Substitutions in a nanobody designed against AlpA

A methionine on a helix near the end of the target chain lay at the centre of this binding site, ringed by greasy side chains from the starting nanobody. The target was the putative DNA-binding transcriptional regulator AlpA from Nesterenkonia, possibly just one domain of it. Every structure and binding outcome here came from prediction, and nothing was measured.

Target sequence: MEAENLPPLMTTKQVSELTGIPEGSLKYFRHRGHGGPRSFALTPRAIRYSRESVLEWISERMQADEQISA

Starting nanobody: QVQLVESGGGLVQAGGSLRLSCAASGNISPINLWGWYRQTPGSQRELVATIFLYNPNDAGNTNYVDSVKGRFTISGDNAKNTVYLQMSSLKPEDTAVYYCNLKGFLPGSARFRDYWGQGTQVTVSS

Structure prediction before any mutation:
């Protein structure tokens, strides 16, 4: 999947393909409320991740090896 | 294999300006985090600024250490695989070796590659 053309709302499968996180793990993170990109219910049966939330999560992981000291 | 080459360092008087550049050779991912770090003798390398690039049409998300906010500007040109640090209102305490860092995200694995340049000296005299 090309990062430059990510859809504005991503399915769990699309997030899994981008991040390498198995769909089952993404479901687990949703259930416990933390650990992965943030999601929401677009409808009762349709879980979605905003492109911005996915990219923010990626950015945070890339920055985790650094400290910005005050 | 990616190689980073910094340029633009040198000697400048306090209050002056310099523009650092860092160009990456080779293939880099479209999602990447660029950083400028600096180090003085006897100290650990410290972060100065980052820019997260993921879309050619966005300026990217930037972060700065408090001591440089309002004086330094990080920017990127994803088409040229290049990041810049515009340094203005330079102070003697900005004297350091400045290093470029690139973290390129690897889609499909939630991993990234981490690259460093050799550094460029910036010396600010009063």
């Amino acid at each position: 999947m090309e990062a430059e053309n990510l859809p504005p709302l991503m399915t769990t499968k699309q997030v899994s393909e981008l991040t390498g996180i198995p769909e089952g793990s993404l479901k687990y993170f949703r259930h416990r409320g933390h650990g992965g990109p943030r999601s929401f219910a677009l409808t009762p049966r349709a879980i979605r991740y905003s492109r911005e939330s996915v990219l923010e999560w990626i950015s945070e992981r890339m920055q985790a090896d650094e400290q910005i000291s005050a | 294999q990616v190689q980073l080459v910094e340029s633009g360092g040198g000697l400048v008087q306090a209050g002056g300006s310099l523009r650092l550049s860092c160009a990456a050779s080779g293939n880099i991912s479209p999602i990447n985090l660029w950083g400028w770090y600096r180090q003085t003798p006897g100290s650990q390398r410290e972060l100065v600024a980052t820019i997260f690039l993921y879309n050619p049409n966005d300026a990217g998300n930037t972060n700065y250490v408090d001591s440089v906010k309002g004086r330094f500007t990080i920017s990127g040109d994803n088409a040229k695989n290049t990041v810049y640090l515009q340094m203005s209102s330079l102070k003697p305490e900005d004297t350091a070796v400045y290093y470029c860092n690139l973290k390129g995200f690897l889609p499909g694995s939630a991993r990234f590659r981490d690259y460093w340049g050799q550094g460029t000296q910036v010396t600010v005299s009063s």

Numbering runs sequentially along each chain, with no antibody scheme. The methionine, M62, was covered by the binder's L33 from CDR1, F52 from CDR2, and K103, F105 and F112 from CDR3. To one side, the CDR3 backbone formed hydrogen bonds with the target's L18 and T19, while CDR1 and CDR2 reached A3 and E4 in the target's N-terminal loop. Each mutant was compared with the parent, meaning the best design up to that point.

1. L33V in CDR1 with K103V in CDR3 was expected to weaken the complex. In the parent, L33 packed against the target's M62 and Q63, while K103 lay against M62 and formed a salt bridge with E66. The mutant could not be placed reliably on the target. Valine is shorter than either residue and uncharged, so lost reach or lost charge could have been responsible.

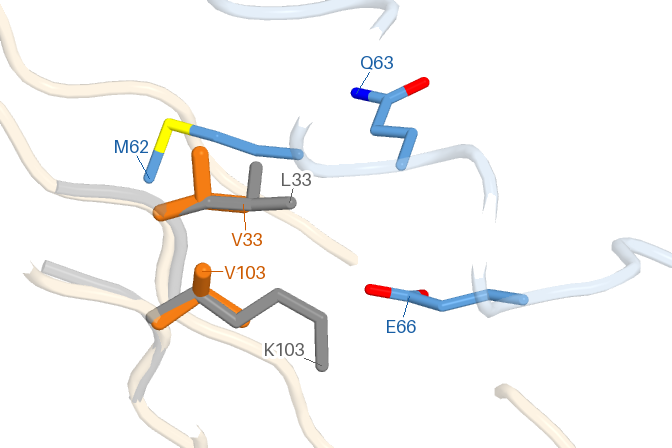
L33V and K103V, laid onto the parent's pose near the target's M62, Q63 and E66, with old side chains gray, new ones orange and target residues blue. In every panel, a dashed line is a polar contact in that particular model; the discussion ignores those that don't recur across predictions.

2. After N101D in CDR3, predicted affinity was reduced. N101 had only grazed the target's E66, and the mutant's pose was uncertain. Aspartate keeps the shape of asparagine but adds a negative charge, which a neighbouring glutamate would plausibly repel.

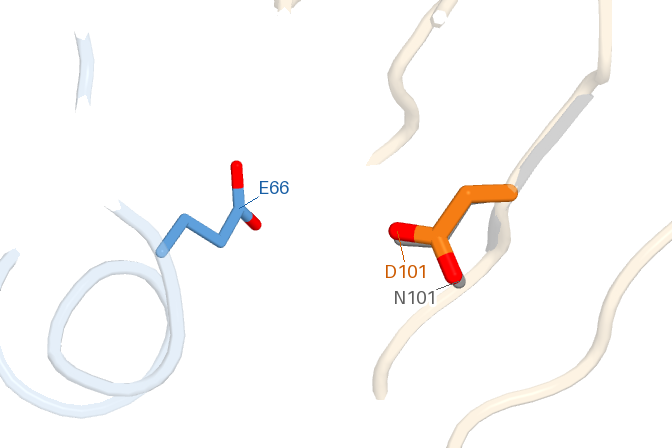
N101D, laid onto the parent's pose beside the target's E66.

3. The G108T mutant, altered in CDR3, was impaired in modelled binding. G108 had made a backbone-to-backbone hydrogen bond with the target's L18, and no dependable pose emerged with threonine. A branched side chain may have crowded this close approach or disfavoured a bend that glycine adopts easily.

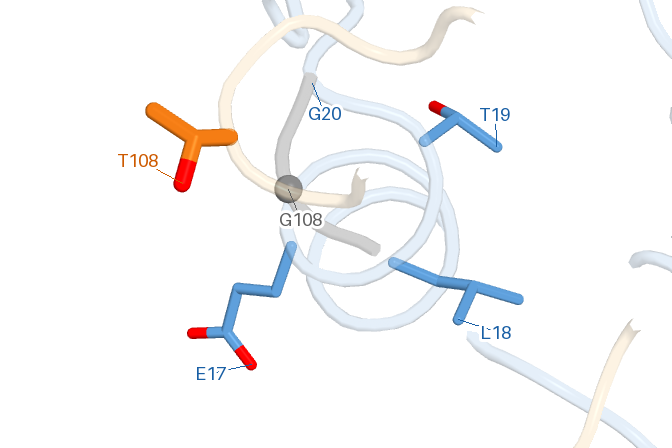
G108T, laid onto the parent's pose by the target's E17, L18, T19 and G20.

4. With N32G in CDR1, predicted binding deteriorated. N32 had scarcely touched the target's M62, yet the mutant found no clear pose. So faint a contact does not explain the loss; asparagine may instead have helped shape the loop.

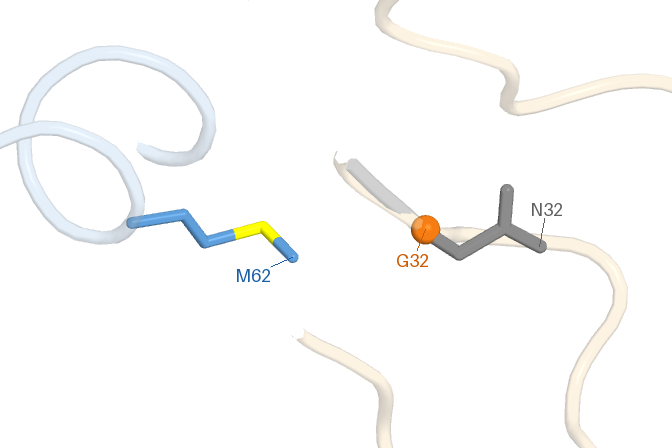
N32G, laid onto the parent's pose near the target's M62.

5. After S109R in CDR3, computed affinity was much higher, and this mutant became the parent. Arginine, like serine before it, merely brushed the target's T19 and G20. The gains appeared elsewhere: the binder's I31 packed against L55, and its Y54 packed against E4 and hydrogen-bonded to the backbone of L6. The effect was probably indirect, perhaps through the seating of the loops or a general attraction to this acidic target.

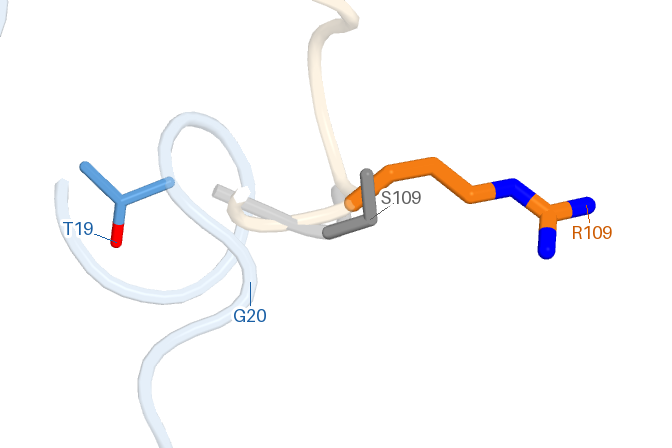
S109R beside the target's T19 and G20.

6. I31L in CDR1, with G108Y and R109F in CDR3, was expected to weaken the complex greatly. I31 had rested on the target's L55, G108 had bonded to the L18 backbone, and R109 had skimmed T19 and G20. The mutant had no trustworthy pose. A ring at 108 fitted the earlier suspicion of crowding, but no single substitution could be blamed.

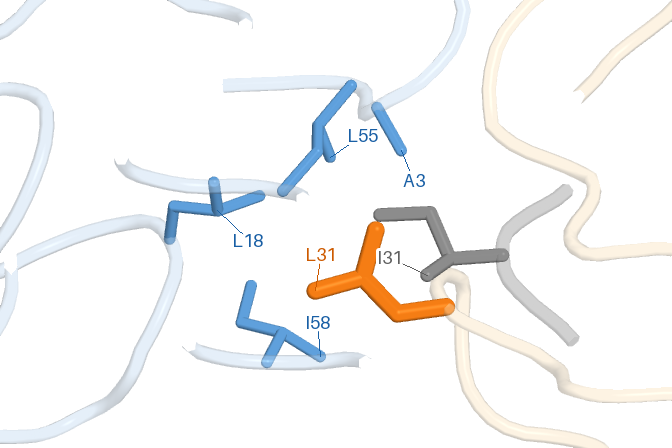
I31L among the target's A3, L18, L55 and I58.

7. Following L33F in CDR1, predicted affinity was sharply reduced. Leucine had fitted against the target's M62 and Q63, whereas phenylalanine left the pose unresolved. Both are hydrophobic, so the size and rigidity of the ring were the likelier problem.

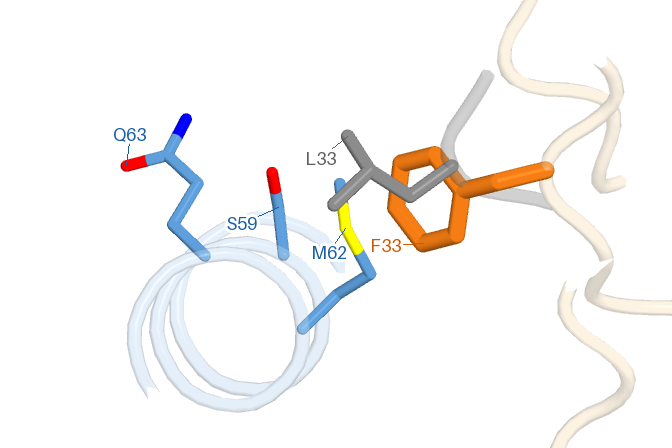
L33F near the target's S59, M62 and Q63.

8. The mutant pairing N55R in CDR2 with A110G in CDR3 was impaired in predicted binding. R55 packed against the target's E4, which asparagine had only grazed. G110 kept the backbone hydrogen bonds to T19 and I68 and added one to S69, but gave up alanine's packing on I68. Elsewhere, the binder's I31 traded L55 for A3, P30 left E4, and Y54 lost a hydrogen bond to the A3 backbone. Those losses may have outweighed the local gains.

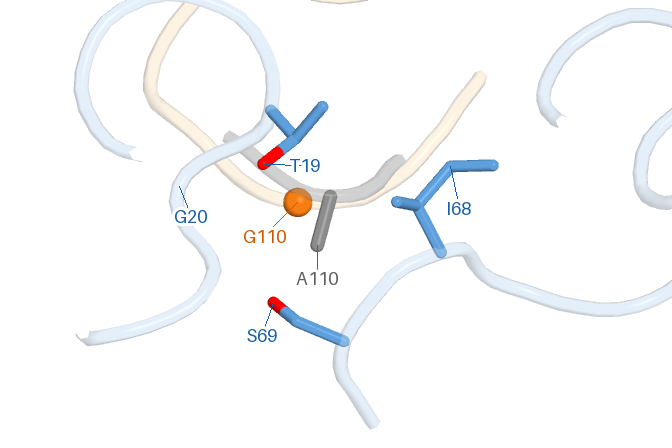
A110G with the target's T19, G20, I68 and S69.

9. With L33V alone, modelled binding deteriorated severely. No reliable pose replaced the one in which leucine met the target's M62 and Q63, so this substitution was enough to do harm without K103V. Since a smaller and a larger side chain had both fared badly, this CDR1 position seemed to need leucine's particular length and shape.

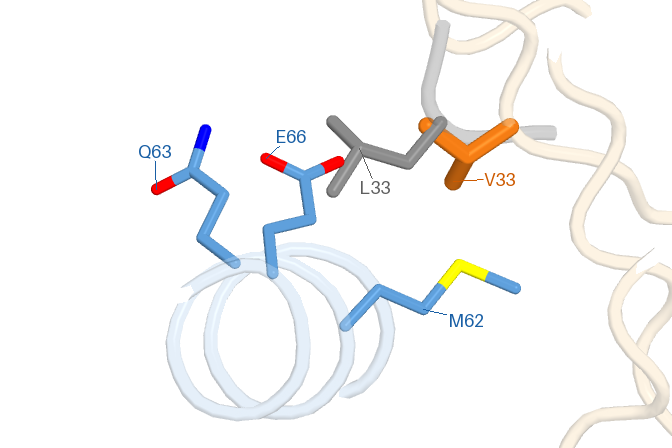
L33V near the target's M62, Q63 and E66.

10. After T50H in CDR2, with P107L and R109T in CDR3, predicted affinity was far lower. T50 had hydrogen-bonded to the target's Q63, P107 had packed against A3, and R109 had lain lightly by T19 and G20. The mutant's placement was uncertain. It had lost a small hydroxyl side chain, a loop-stiffening proline and the arginine that helped earlier, and their effects could not be separated.

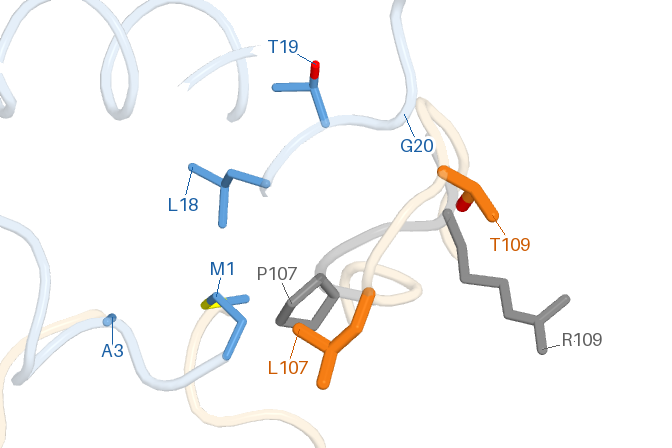
P107L and R109T near the target's M1, A3, L18, T19 and G20.

11. F52I in CDR2, with F105I and A110Y in CDR3, was expected to weaken the complex substantially. F52 had covered the target's L55 and S59, and F105 had spanned L18, T19, I58, M62 and I68. A110 had sat close against the backbone of T19 and I68. No convincing pose was found, possibly because the mutant thinned the hydrophobic packing while adding bulk in a tight spot.

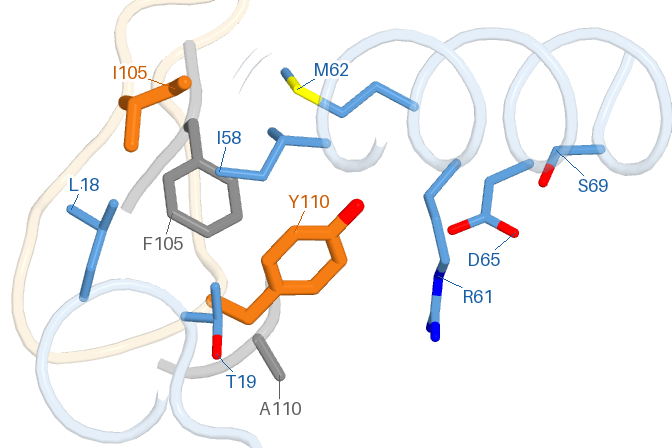
A110Y and F105I among the target's L18, T19, I58, R61, M62, D65 and S69.

12. With N32Q in CDR1, computed affinity was greatly reduced. Glutamine keeps the amide and adds just one carbon, yet the pose became unreliable. As with glycine here, the marginal contact with the target's M62 offered no explanation, and a role for asparagine in loop geometry remained plausible.

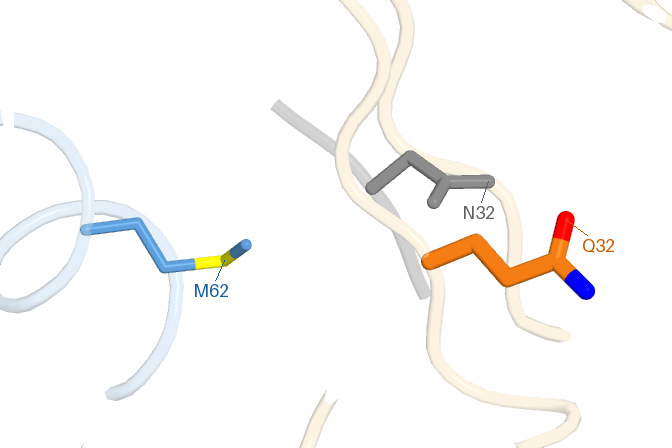
N32Q near the target's M62.

13. The CDR3 mutant carrying G104Y, F105L and A110G was improved in predicted binding and became the parent. Y104, like glycine, hardly touched the target's M62. L105 kept only L18 from phenylalanine's broad footprint, while G110 exchanged packing on I68 for an added backbone hydrogen bond to S69. The binder's I31 gained A3 and L18, F52 gained M62, and P107 slipped off A3. A smaller residue at 105 may have let its neighbours settle closer, but the credit belonged to the set.

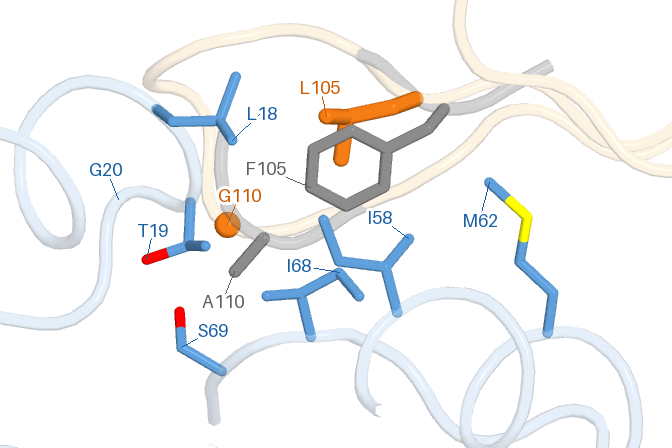
A110G and F105L among the target's L18, T19, G20, I58, M62, I68 and S69.

14. After G110Y in CDR3, modelled binding deteriorated. Tyrosine packed against the target's I21 and W57 and kept the backbone bond to T19, but those to I68 and S69 disappeared. The binder's F112 also left I68, although K103 gained a salt bridge with D65. The ring probably pushed the target's C-terminal tail away, at a cost that the new contacts did not repay.

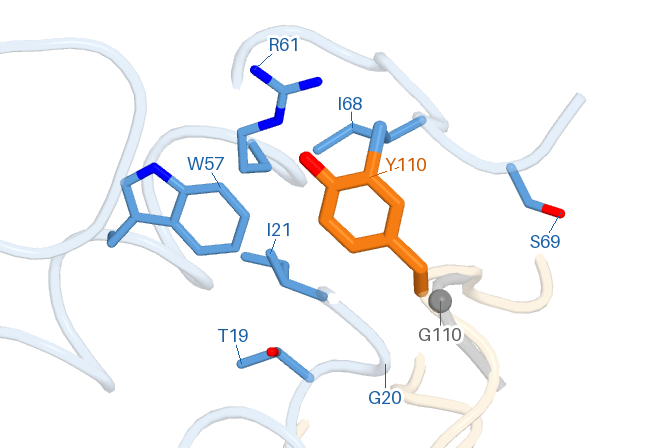
G110Y with the target's T19, G20, I21, W57, R61, I68 and S69.

15. After N57Y in CDR2 and P107V in CDR3, predicted affinity was higher, and both were carried forward. Neither residue at binder position 57 made a lasting contact with the target. V107 packed against the target's L18, where proline had only brushed A3, E17 and L18, while the binder's G108 lost a backbone bond to E17. Valine against leucine is a good hydrophobic match, though its share of the gain was not isolated.

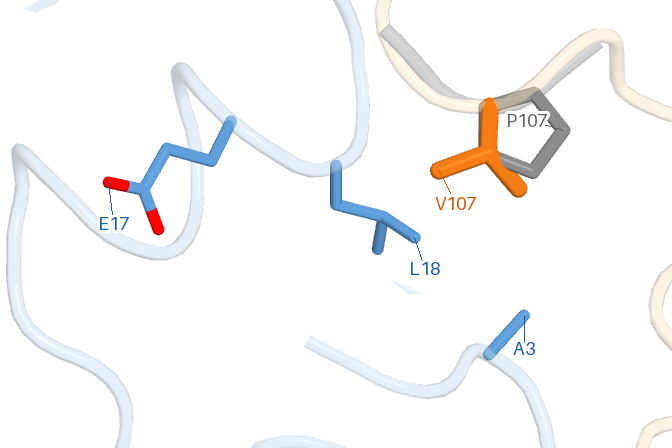
P107V beside the target's A3, E17 and L18.

16. Y54K in CDR2 with R111L in CDR3 was expected to weaken the complex markedly. Y54 had packed against the target's E4, L6, R51 and L55 and hydrogen-bonded to the L6 backbone, whereas R111 had just grazed Q67 and I68. The mutant lacked a credible pose. Losing the tyrosine was the more obvious suspect, since lysine offers no flat ring, but R111L may also have contributed.

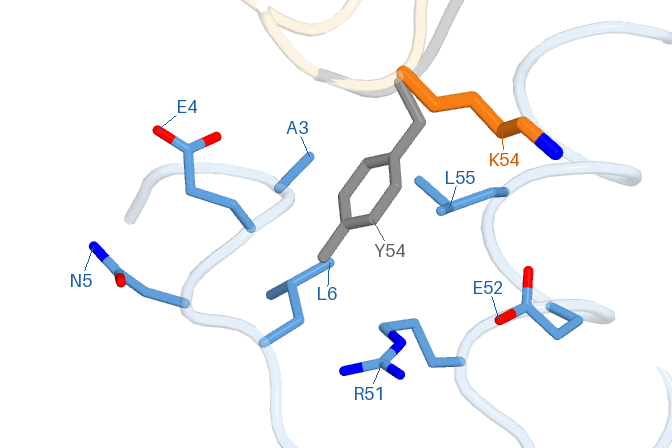
Y54K among the target's A3, E4, N5, L6, R51, E52 and L55.

17. With K103E in CDR3, predicted affinity was steeply reduced. Lysine had lain against the target's M62 and D65, and the glutamate mutant could not be positioned with confidence. Reversing the charge beside D65 and E66 probably turned attraction into repulsion.

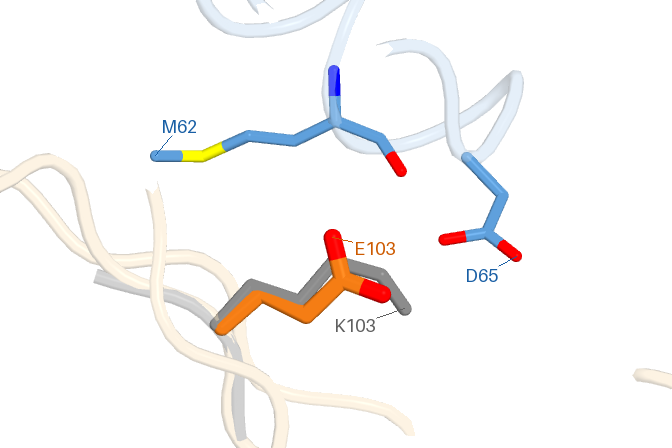
K103E, laid onto the parent's pose by the target's M62 and D65.

18. The N55R mutant, altered only in CDR2, was improved in computed binding and became the parent. Arginine turned a glancing contact with the target's E4 into a salt bridge. The binder's Y54 gained A3, P56 packed against E4, and Y57 hydrogen-bonded to R51, while I31 left A3 and Y54 left R51. In mutant 8, the same arginine had packed on E4 without a salt bridge, so its value seemed to depend on the surrounding residues.

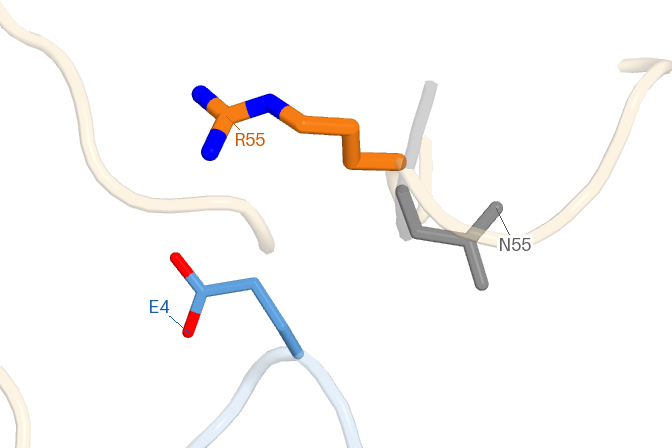
N55R beside the target's E4.

19. With L105E and G110D in CDR3, predicted binding deteriorated badly, and the parent was kept. E105 lost leucine's packing on the target's L18 and only skimmed T19, I58 and M62. D110 formed a salt bridge with R61 but surrendered the backbone bonds to T19, I68 and S69. The binder's I31 gained I58, but Y57 lost E52 and L55, and F112 lost E66. The new ion pair apparently could not offset the lost backbone bonds and a charge placed in a greasy patch.

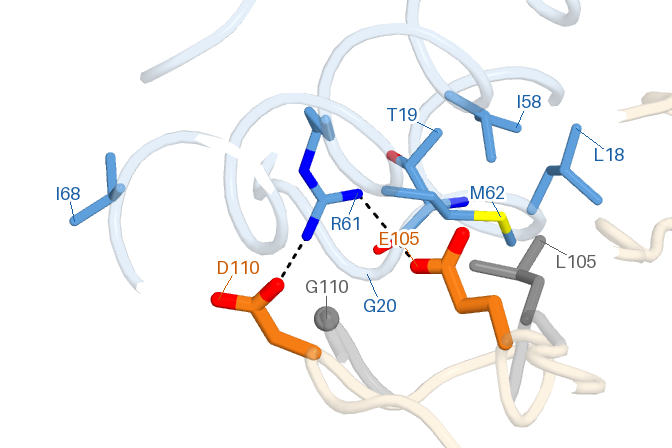
G110D and L105E among the target's L18, T19, G20, I58, R61, M62 and I68.

The best design was mutant 18, which carried N55R, N57Y, G104Y, F105L, P107V, S109R and A110G. Its interface was modelled with confidence, and it was predicted to bind far better than the starting nanobody.

Final nanobody: QVQLVESGGGLVQAGGSLRLSCAASGNISPINLWGWYRQTPGSQRELVATIFLYRPYDAGNTNYVDSVKGRFTISGDNAKNTVYLQMSSLKPEDTAVYYCNLKYLLVGRGRFRDYWGQGTQVTVSS

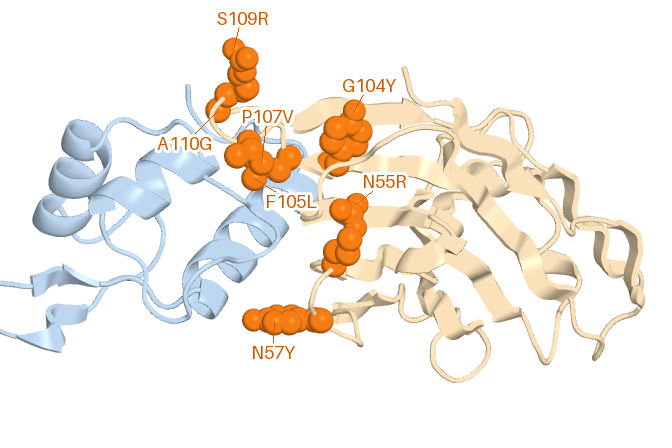
The whole final complex, with the target pale blue, the binder pale orange and the side chains that differ from the start as orange spheres.

For this target, the predictions favored hydrophobic cover of M62, L55 and L18. On the binder, that meant leucine specifically at 33, aromatic rings at 52 and 112, and aliphatic side chains at 31, 105 and 107. Tyrosines at 54 and 57 combined packing with hydrogen bonds to the target's N-terminal loop and to R51 and E52, respectively. Glycines at 108 and 110 suited the close backbone pairing with the target's L18, T19, I68 and S69.

The predictions also favored positive charge: lysine at binder position 103 near the target's D65 and E66, arginine at 55 where it could pair with E4, and arginine at 109 despite its faint contacts. They argued against acidic residues at binder positions 101 and 103, and less directly at 105 and 110. They also disfavored bulk at 108 or 110, resizing L33, and replacing N32, which mattered more than its contacts suggested.